# Shaping an antibody against a bacterial response regulator domain

Our target is a bacterial protein containing a response regulator domain, and our binder is an antibody Fv.

Target sequence: MEKGYILVAEDDPVLREVYVKKFSIAGYKIHTANNGEETLTAIEQETPDLLLLDINMPVMDGFSVLEKFPKEERTFPIILLTNFGDDKNRARGEELGADDYFIKSQMTMRKLLEMVDDLMKARRYWNK

Starting heavy and light chains: VH: EVQLQQSGPELVKPGASVKISCKASGYTFKRLYINWMKQSPEKSLEWIGEIERRTGGTTDNQKFKAKATLTVDKSSSTAYMQLKSLTSEDSAVYYCAREDFNYWGQGTSVTVSS VL: DIVLTQSPASLAVSLGQRATISCRASESVSEDGLSWLQWYQQKPGQPPKVLIYAASNLASGVPARFSGSGSGTDFSLNIHPVEEDDIAMYFCQQLLYPPLTFGGGTKLEIK

Predicted complex (target, then binder):
Amino acid sequence: MEKGYILVAEDDPVLREVYVKKFSIAGYKIHTANNGEETLTAIEQETPDLLLLDINMPVMDGFSVLEKFPKEERTFPIILLTNFGDDKNRARGEELGADDYFIKSQMTMRKLLEMVDDLMKARRYWNK
Amino acid sequence: EVQLQQSGPELVKPGASVKISCKASGYTFKRLYINWMKQSPEKSLEWIGEIERRTGGTTDNQKFKAKATLTVDKSSSTAYMQLKSLTSEDSAVYYCAREDFNYWGQGTSVTVSS
Amino acid sequence: DIVLTQSPASLAVSLGQRATISCRASESVSEDGLSWLQWYQQKPGQPPKVLIYAASNLASGVPARFSGSGSGTDFSLNIHPVEEDDIAMYFCQQLLYPPLTFGGGTKLEIK
């Protein structure tokens, strides 16, 4: 069963490799972007079913990407990748239309996979 | 400002039940995991379980599964823990905490006395 | 279940000296490039307060005299120089595998 296409915008190459490995083993199609500009290009080439979006990226940050995809104008949810103590940035991301958040170093990849699995199952239900 | 407010202390007899509340405020997203811990008078902390307040989904420590039931009231964003069939071994301070453990409730003292 | 063993259970240190608290895990708590271990300080009548997250990162507002180190199964909390305000209980916690577990605690006193 095809589980869906996930785009991950993350500038840390070690974390990108972890995301690719974990989501590929779970049966997702996954692509990565290293910065906000690459994220926009990737979305234009193929609309993802879900975007994992790091706030702190070079060239173009995650807030700029959120501004380009207002919640009412996109078909995919955005989960912010945030850090410990990042409550102000999480609040700003939510104001800009982010759908959920993940706390790097405080929530395991197993938790992220569960969050994504649940969301992707709900989308498939509605799209059928 | 992020805050977790717990209900007040409980003094109860053996065999009774208590229900402890934990209300989170100052959060912008609806998804939030609340963890529950027991701290016995002599020291160590034990994790009871975790509940996601939007869905009510739980991950439970099997050691506490018969003792504690975690629930949420979605309309008030309040998490609850019910402790059943209380004995003196259940006398402790109980805490709720956010998923990153950066914010804890003030604690709820439960004293079971005959 | 991952068992965390703290040592010593009690530690008395002179003001200005170094306190070192050990936490040993029964299984590795390092995964996905991170060590899933937190250190807490708890004073009487208060909830625990995070000092160190991800084994070695200082939490906001915590003095730089606190530091954490280690990976895999062996971790340490260091306090240098020890001050009177540091009289407290200290706990380690693993966040990798449910059930989440805590160390037995270490009581720090000034001698």

The site spans helices, strands and loops, mixing an exposed Phe84 and Tyr101 with charged residues such as Asp100 and Lys111. Every structure and binding effect here is a model's prediction, and none is an experimental measurement.

Antibody residues are labelled heavy or light and numbered sequentially along each chain; unlabelled residues are the target's. Each design adds mutations to the template, the best sequence so far.

## The aromatic contacts

We begin with phenylalanine in place of heavy Tyr33, which lies against Met107 and Lys111, and lysine in place of heavy Arg98, which pairs with Asp87. Leucine replaces heavy Tyr103, which grazes Asp87, and phenylalanine replaces light Tyr53, beside Phe84. Computed binding goes down sharply. Heavy Lys98 and light Phe53 keep their partners, but the other two pull away, so looser packing may be responsible.

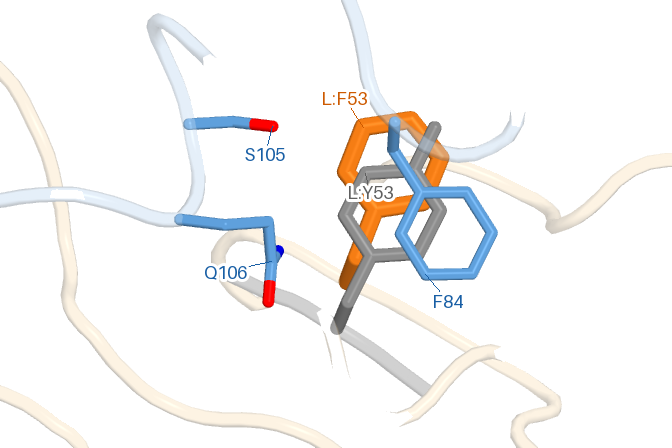
Phenylalanine in place of light Tyr53 near Phe84, with the old side chain gray, the new orange and target residues blue, as in all close-ups. These views use one predicted model apiece and draw its polar contacts as dashes; some don't hold up in repeat predictions, and the text doesn't count them.

Now try glutamine in place of light Trp36, which covers Ser105 through Thr108. With it come glutamate for light Ala59, against Phe84; histidine for light Tyr97, against Arg110; and aspartate for light Ser30, which touches nothing steadily. This design badly underperforms in silico. The model cannot place it reliably, perhaps because polar groups replace so much packing surface.

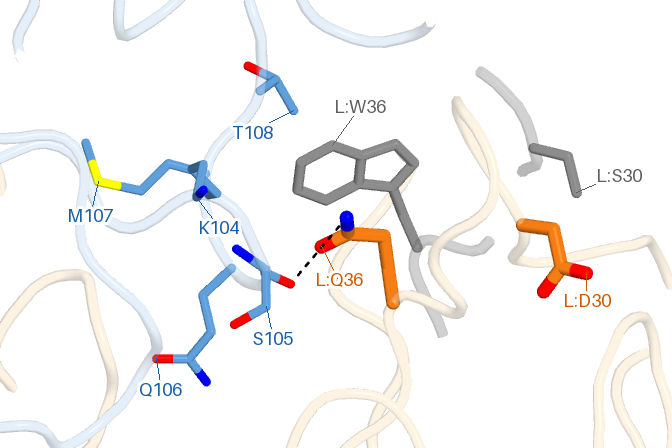
Glutamine for light Trp36 and aspartate for light Ser30, with Lys104 through Thr108.

Suppose we put isoleucine in place of heavy Tyr33 and leucine in place of light Trp36, the rings flanking Met107. Predicted binding is weaker. Heavy Ile33 loses contact, light Leu36 holds only Gln106, and heavy Glu50 loses its salt bridge to Lys111. Greasiness alone seems a poor substitute for a ring's reach.

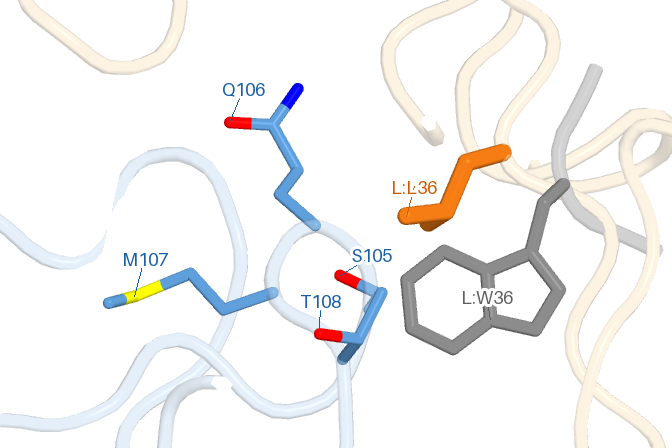
Leucine for light Trp36, with Ser105 through Thr108.

In light CDR3, we put phenylalanine in place of light Leu95, which brushes Gln106 and Thr108, and tryptophan in place of light Tyr97, against Arg110. Computed binding holds about level. The rings rest on Gln106 and Arg110 respectively; extra bulk apparently fits but adds little.

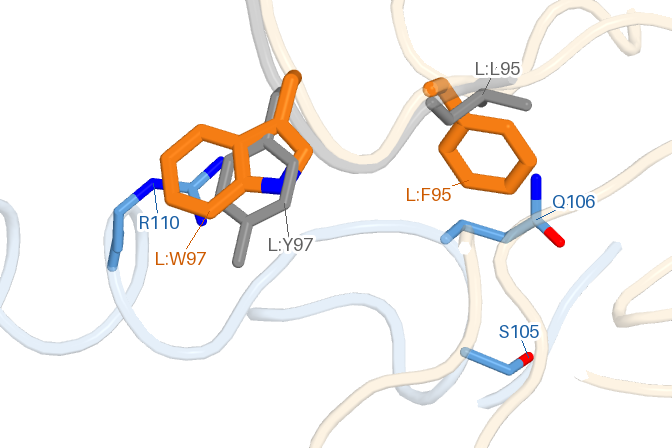
Phenylalanine for light Leu95 and tryptophan for light Tyr97, near Gln106 and Arg110.

## Heavy CDR1 and its neighbours

Heavy Phe29 nestles among Arg90, Glu94 and Ala98 through Tyr101, while heavy Thr28 touches Glu94. Both become lysine, with tryptophan in place of heavy Tyr33, by Met107, and valine in place of light Tyr53, by Phe84. We get a far poorer predicted binder. Heavy Lys29 forms a salt bridge to Asp100 but gives up most of the ring's packing, and heavy Glu99 loses Tyr101. The new charge pair probably cannot repay those losses.

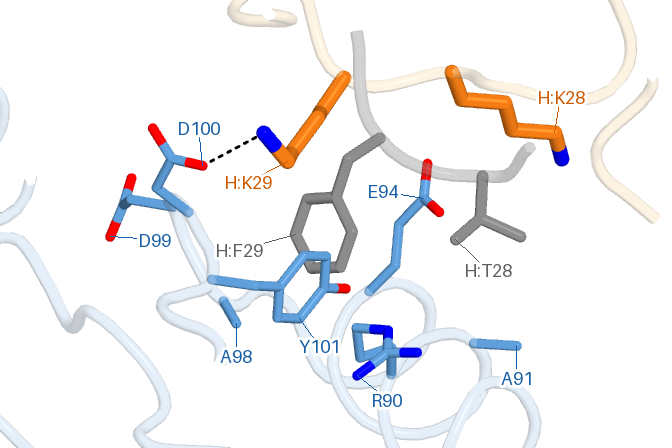
Lysines for heavy Phe29 and heavy Thr28, near Glu94, Asp100 and Tyr101.

What about phenylalanine in place of heavy Thr28, on Glu94, and tryptophan in place of light Ala59, on Phe84? By the model, this antibody is much less likely to bind. No dependable pose emerges; crowding is one possible explanation.

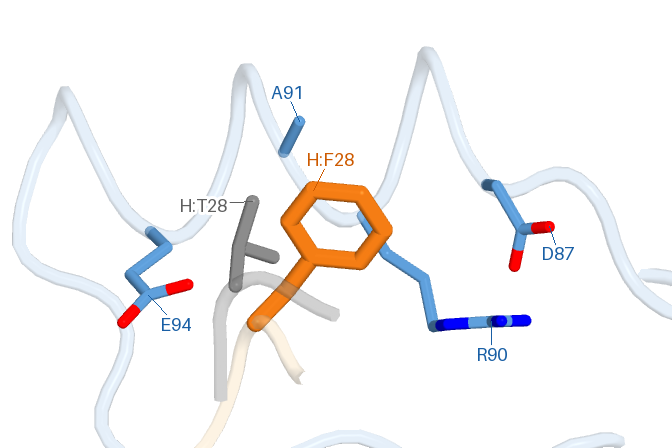
Phenylalanine for heavy Thr28, near Arg90, Ala91 and Glu94.

Next, glutamate takes the place of heavy Phe29, in its niche beside Glu94, and glutamine that of heavy Asn102, on Phe84. Predicted binding is much weaker. Heavy Gln102 still meets Phe84, but heavy Glu29 keeps only Tyr101. An acid plausibly sits badly near Glu94, Asp99 and Asp100, and both charges have now fared poorly here.

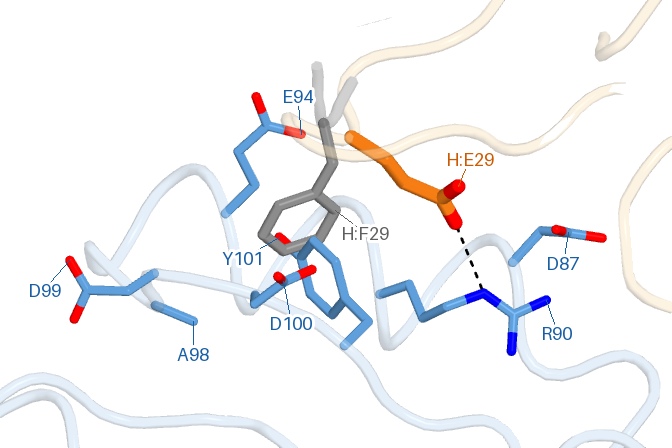
Glutamate for heavy Phe29, near Glu94, Asp99, Asp100 and Tyr101.

## The loops around the site

We put glycine in place of heavy Asp100, which touches Ile103 and Gln106, and of light Tyr97, on Arg110. Glutamate replaces light Leu34, on Ser105, and proline replaces light Ala54, which skims Ser105 and Gln106. Computed binding goes down steeply. All the new residues make only glancing contact, suggesting too much surface has gone.

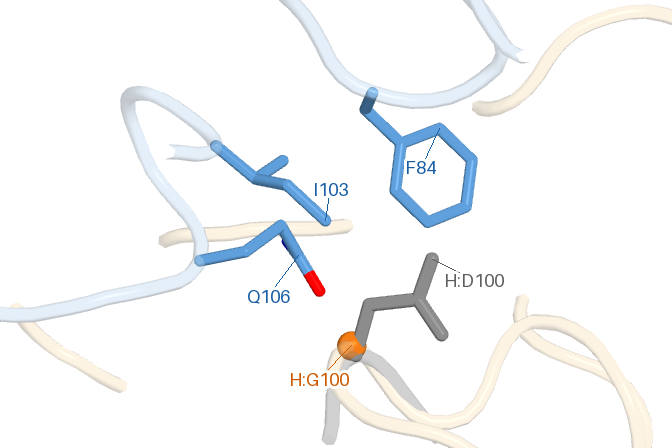
Glycine for heavy Asp100, with Phe84, Ile103 and Gln106.

Consider tyrosine in place of heavy Arg31, which touches Met115 and forms a salt bridge with Asp100, plus phenylalanine in place of heavy Leu32, which grazes Tyr101. The pair underperforms in silico. Heavy Tyr31 keeps a backbone hydrogen bond and packing with Asp100, and heavy Phe32 finds no partner. The missing charge may be the cost.

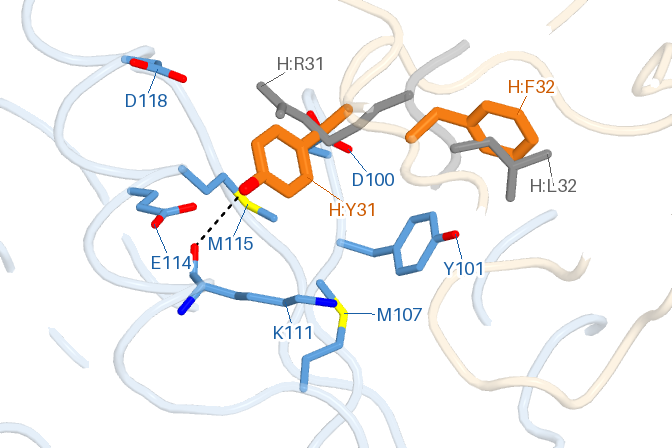
Tyrosine for heavy Arg31 and phenylalanine for heavy Leu32, near Asp100, Tyr101 and Met115.

Here we have phenylalanine in place of heavy Arg54, which has no steady partner, and histidine in place of light Tyr97, on Arg110. Predicted binding is essentially unchanged. Neither new residue holds the target, so that ring's contact with Arg110 looks dispensable.

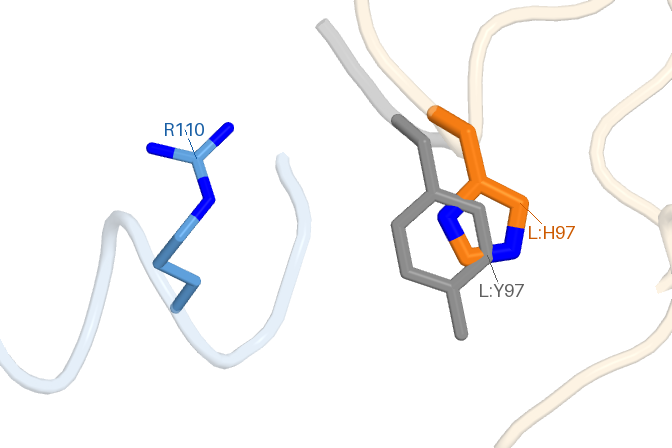
Histidine for light Tyr97, beside Arg110.

Now threonine stands in place of heavy Tyr33, on Met107 and Lys111, and leucine in place of heavy Arg98, paired with Asp87. Isoleucine replaces heavy Leu32, near Tyr101, and aspartate replaces light Leu96, whose backbone hydrogen-bonds to Arg110. This is a much poorer predicted binder. Its pose is uncertain, though removing a ring and a salt bridge together could explain the drop.

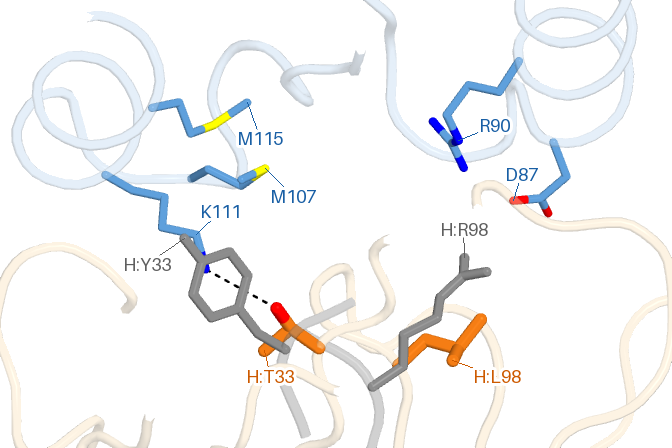
Threonine for heavy Tyr33 and leucine for heavy Arg98, with Asp87, Met107 and Lys111.

## From Phe84 to Arg110

Take leucine in place of heavy Asn102, against Phe84, and tyrosine in place of light Trp36, over Ser105 through Thr108. Computed binding goes up, and both mutations enter the template. Heavy Leu102 offers Phe84 a nonpolar partner, while light Tyr36 keeps a ring against Gln106 and Thr108. That better chemical match may matter more than breadth of contact, though we cannot divide the credit.

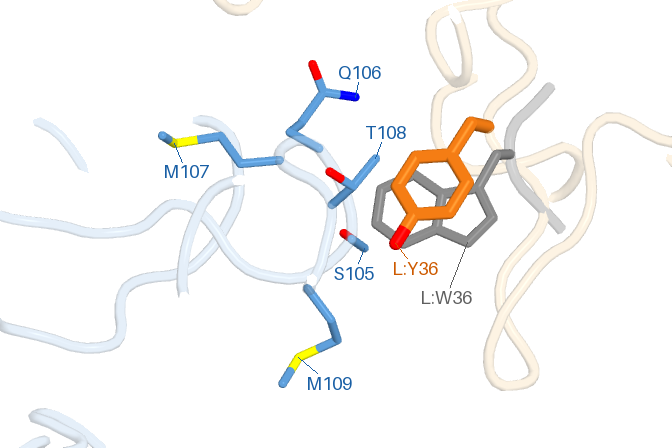
Tyrosine for light Trp36, with Ser105 through Met109.

On this template, we put tyrosine in place of light Asp32, which touches Val18 and pairs with Lys22, and threonine in place of light Tyr36, on Gln106 and Thr108. Methionine replaces light Ala59, near Phe84, and proline replaces light Tyr97, on Arg110. The model finds binding far less likely. No pose is trustworthy, but sacrificing the salt bridge and the ring over Gln106 is a plausible cause.

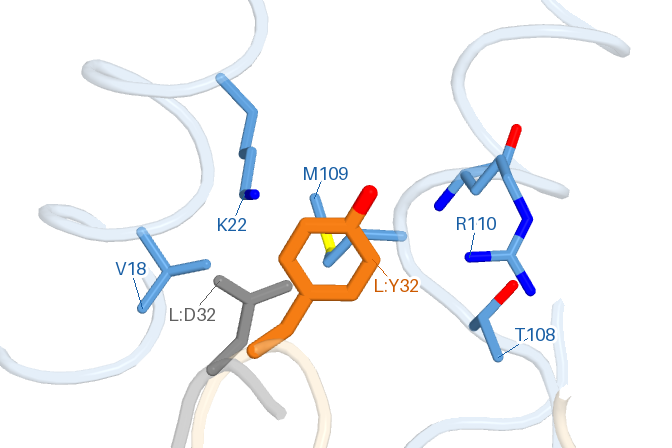
Tyrosine for light Asp32, overlaid on the template's pose, near Val18 and Lys22.

We then try tyrosine in place of both heavy Arg54 and light Leu100, neither in steady contact. In silico, the design matches the template. Heavy Tyr54 stays clear, light Tyr100 just grazes Lys111, and light Glu31 loses its salt bridge to Arg110. These positions seem peripheral.

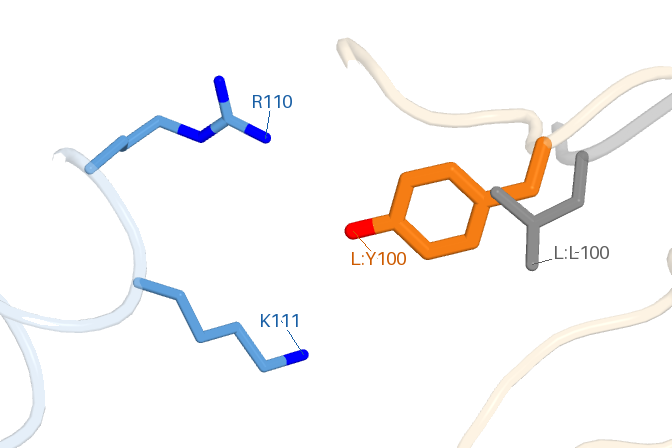
Tyrosine for light Leu100, near Arg110 and Lys111.

## Around Tyr101 and Gln106

Heavy Arg31 engages Asp100 and Tyr101, and heavy Glu99 hydrogen-bonds to Tyr101. With tyrosine in place of the first and tryptophan in place of the second, predicted binding is far weaker. Heavy Tyr31 hardly makes contact, and heavy Trp99 rests on Ile103 instead. Rings apparently cannot replace this polar network.

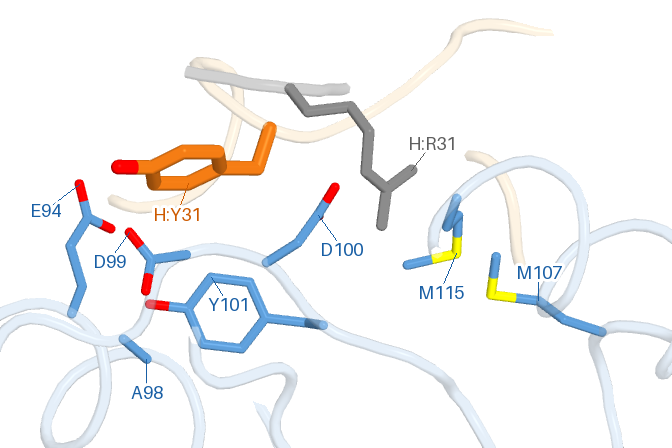
Tyrosine for heavy Arg31, near Asp99, Asp100 and Tyr101.

Now put aspartate in place of heavy Glu99, on Tyr101, and glutamate in place of heavy Asp100, on Phe84 and Gln106. Add tyrosine for heavy Arg54 and valine for light Gly33, both without steady partners. This design outperforms the template in silico and succeeds it, carrying all four mutations forward.

The shorter heavy Asp99 keeps Tyr101 and gains a salt bridge to Arg90, while the longer heavy Glu100 reaches Lys111. Light Val33 meets Val14, and heavy Tyr27 settles against Asp87 and Arg90, although heavy Arg31 loses its salt bridge to Asp100. Better placed charges and added packing probably both help; heavy Tyr54 still has no partner.

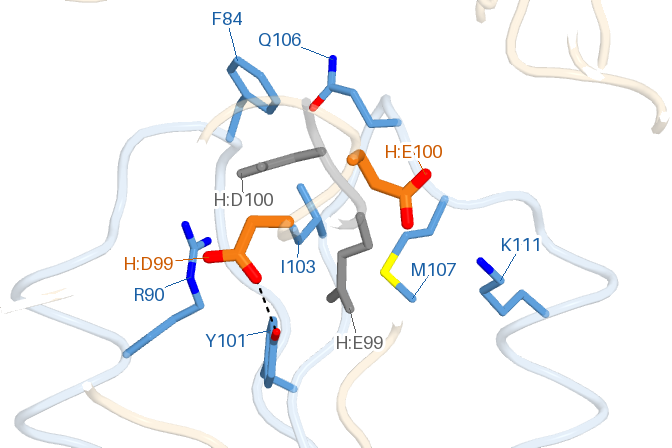
Glutamate for heavy Asp100 and aspartate for heavy Glu99, with Arg90, Tyr101 and Lys111.

From there, we put lysine in place of heavy Leu32, which brushes Tyr101, and arginine in place of light Ala54, which brushes Ser105 and Gln106. Computed binding goes down heavily. The model settles on no pose, so we can only suspect that long, charged side chains lack room.

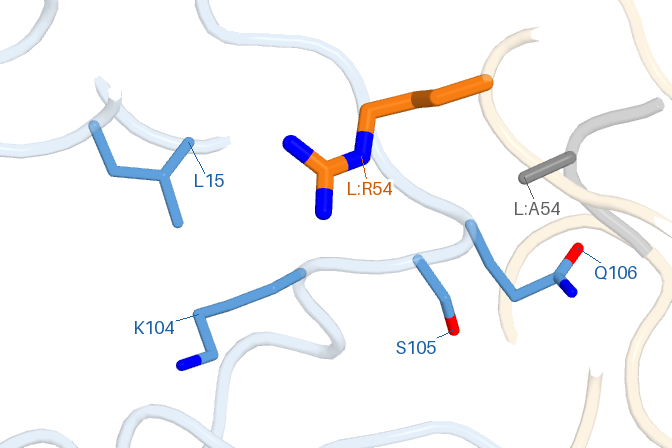
Arginine for light Ala54, near Lys104, Ser105 and Gln106.

## What this target wants

Our best predicted binder carries heavy Tyr54, Asp99, Glu100 and Leu102, with light Val33 and Tyr36, and its interface is modelled with confidence.

Its sequences: VH: EVQLQQSGPELVKPGASVKISCKASGYTFKRLYINWMKQSPEKSLEWIGEIERYTGGTTDNQKFKAKATLTVDKSSSTAYMQLKSLTSEDSAVYYCARDEFLYWGQGTSVTVSS VL: DIVLTQSPASLAVSLGQRATISCRASESVSEDVLSYLQWYQQKPGQPPKVLIYAASNLASGVPARFSGSGSGTDFSLNIHPVEEDDIAMYFCQQLLYPPLTFGGGTKLEIK

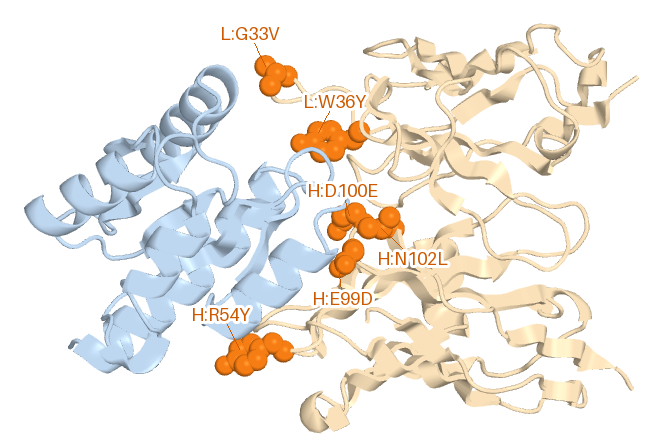
The final complex, with the target pale blue, the binder pale orange and side chains that differ from the start as orange spheres.

The predictions favor aromatic packing from heavy Phe29 beside Glu94 and Tyr101, heavy Tyr33 on Met107 and Lys111, and light Tyr36 on Gln106 and Thr108. Around Phe84, they favor nonpolar surface, supplied by heavy Leu102 and light Tyr53.

They also favor charges that reach their partners: heavy Asp99 to Arg90, heavy Glu100 to Lys111, light Asp32 to Lys22, and heavy Arg31 to Asp118 in the best design. Heavy position 54 and light position 97 appear more forgiving.

Since mutations always come in groups, the warnings are inferences. The predictions argue against charge at heavy position 29, nonaromatic residues at heavy 33 or light 36, rings at heavy 31 or 99, and larger side chains at light 54 or 59.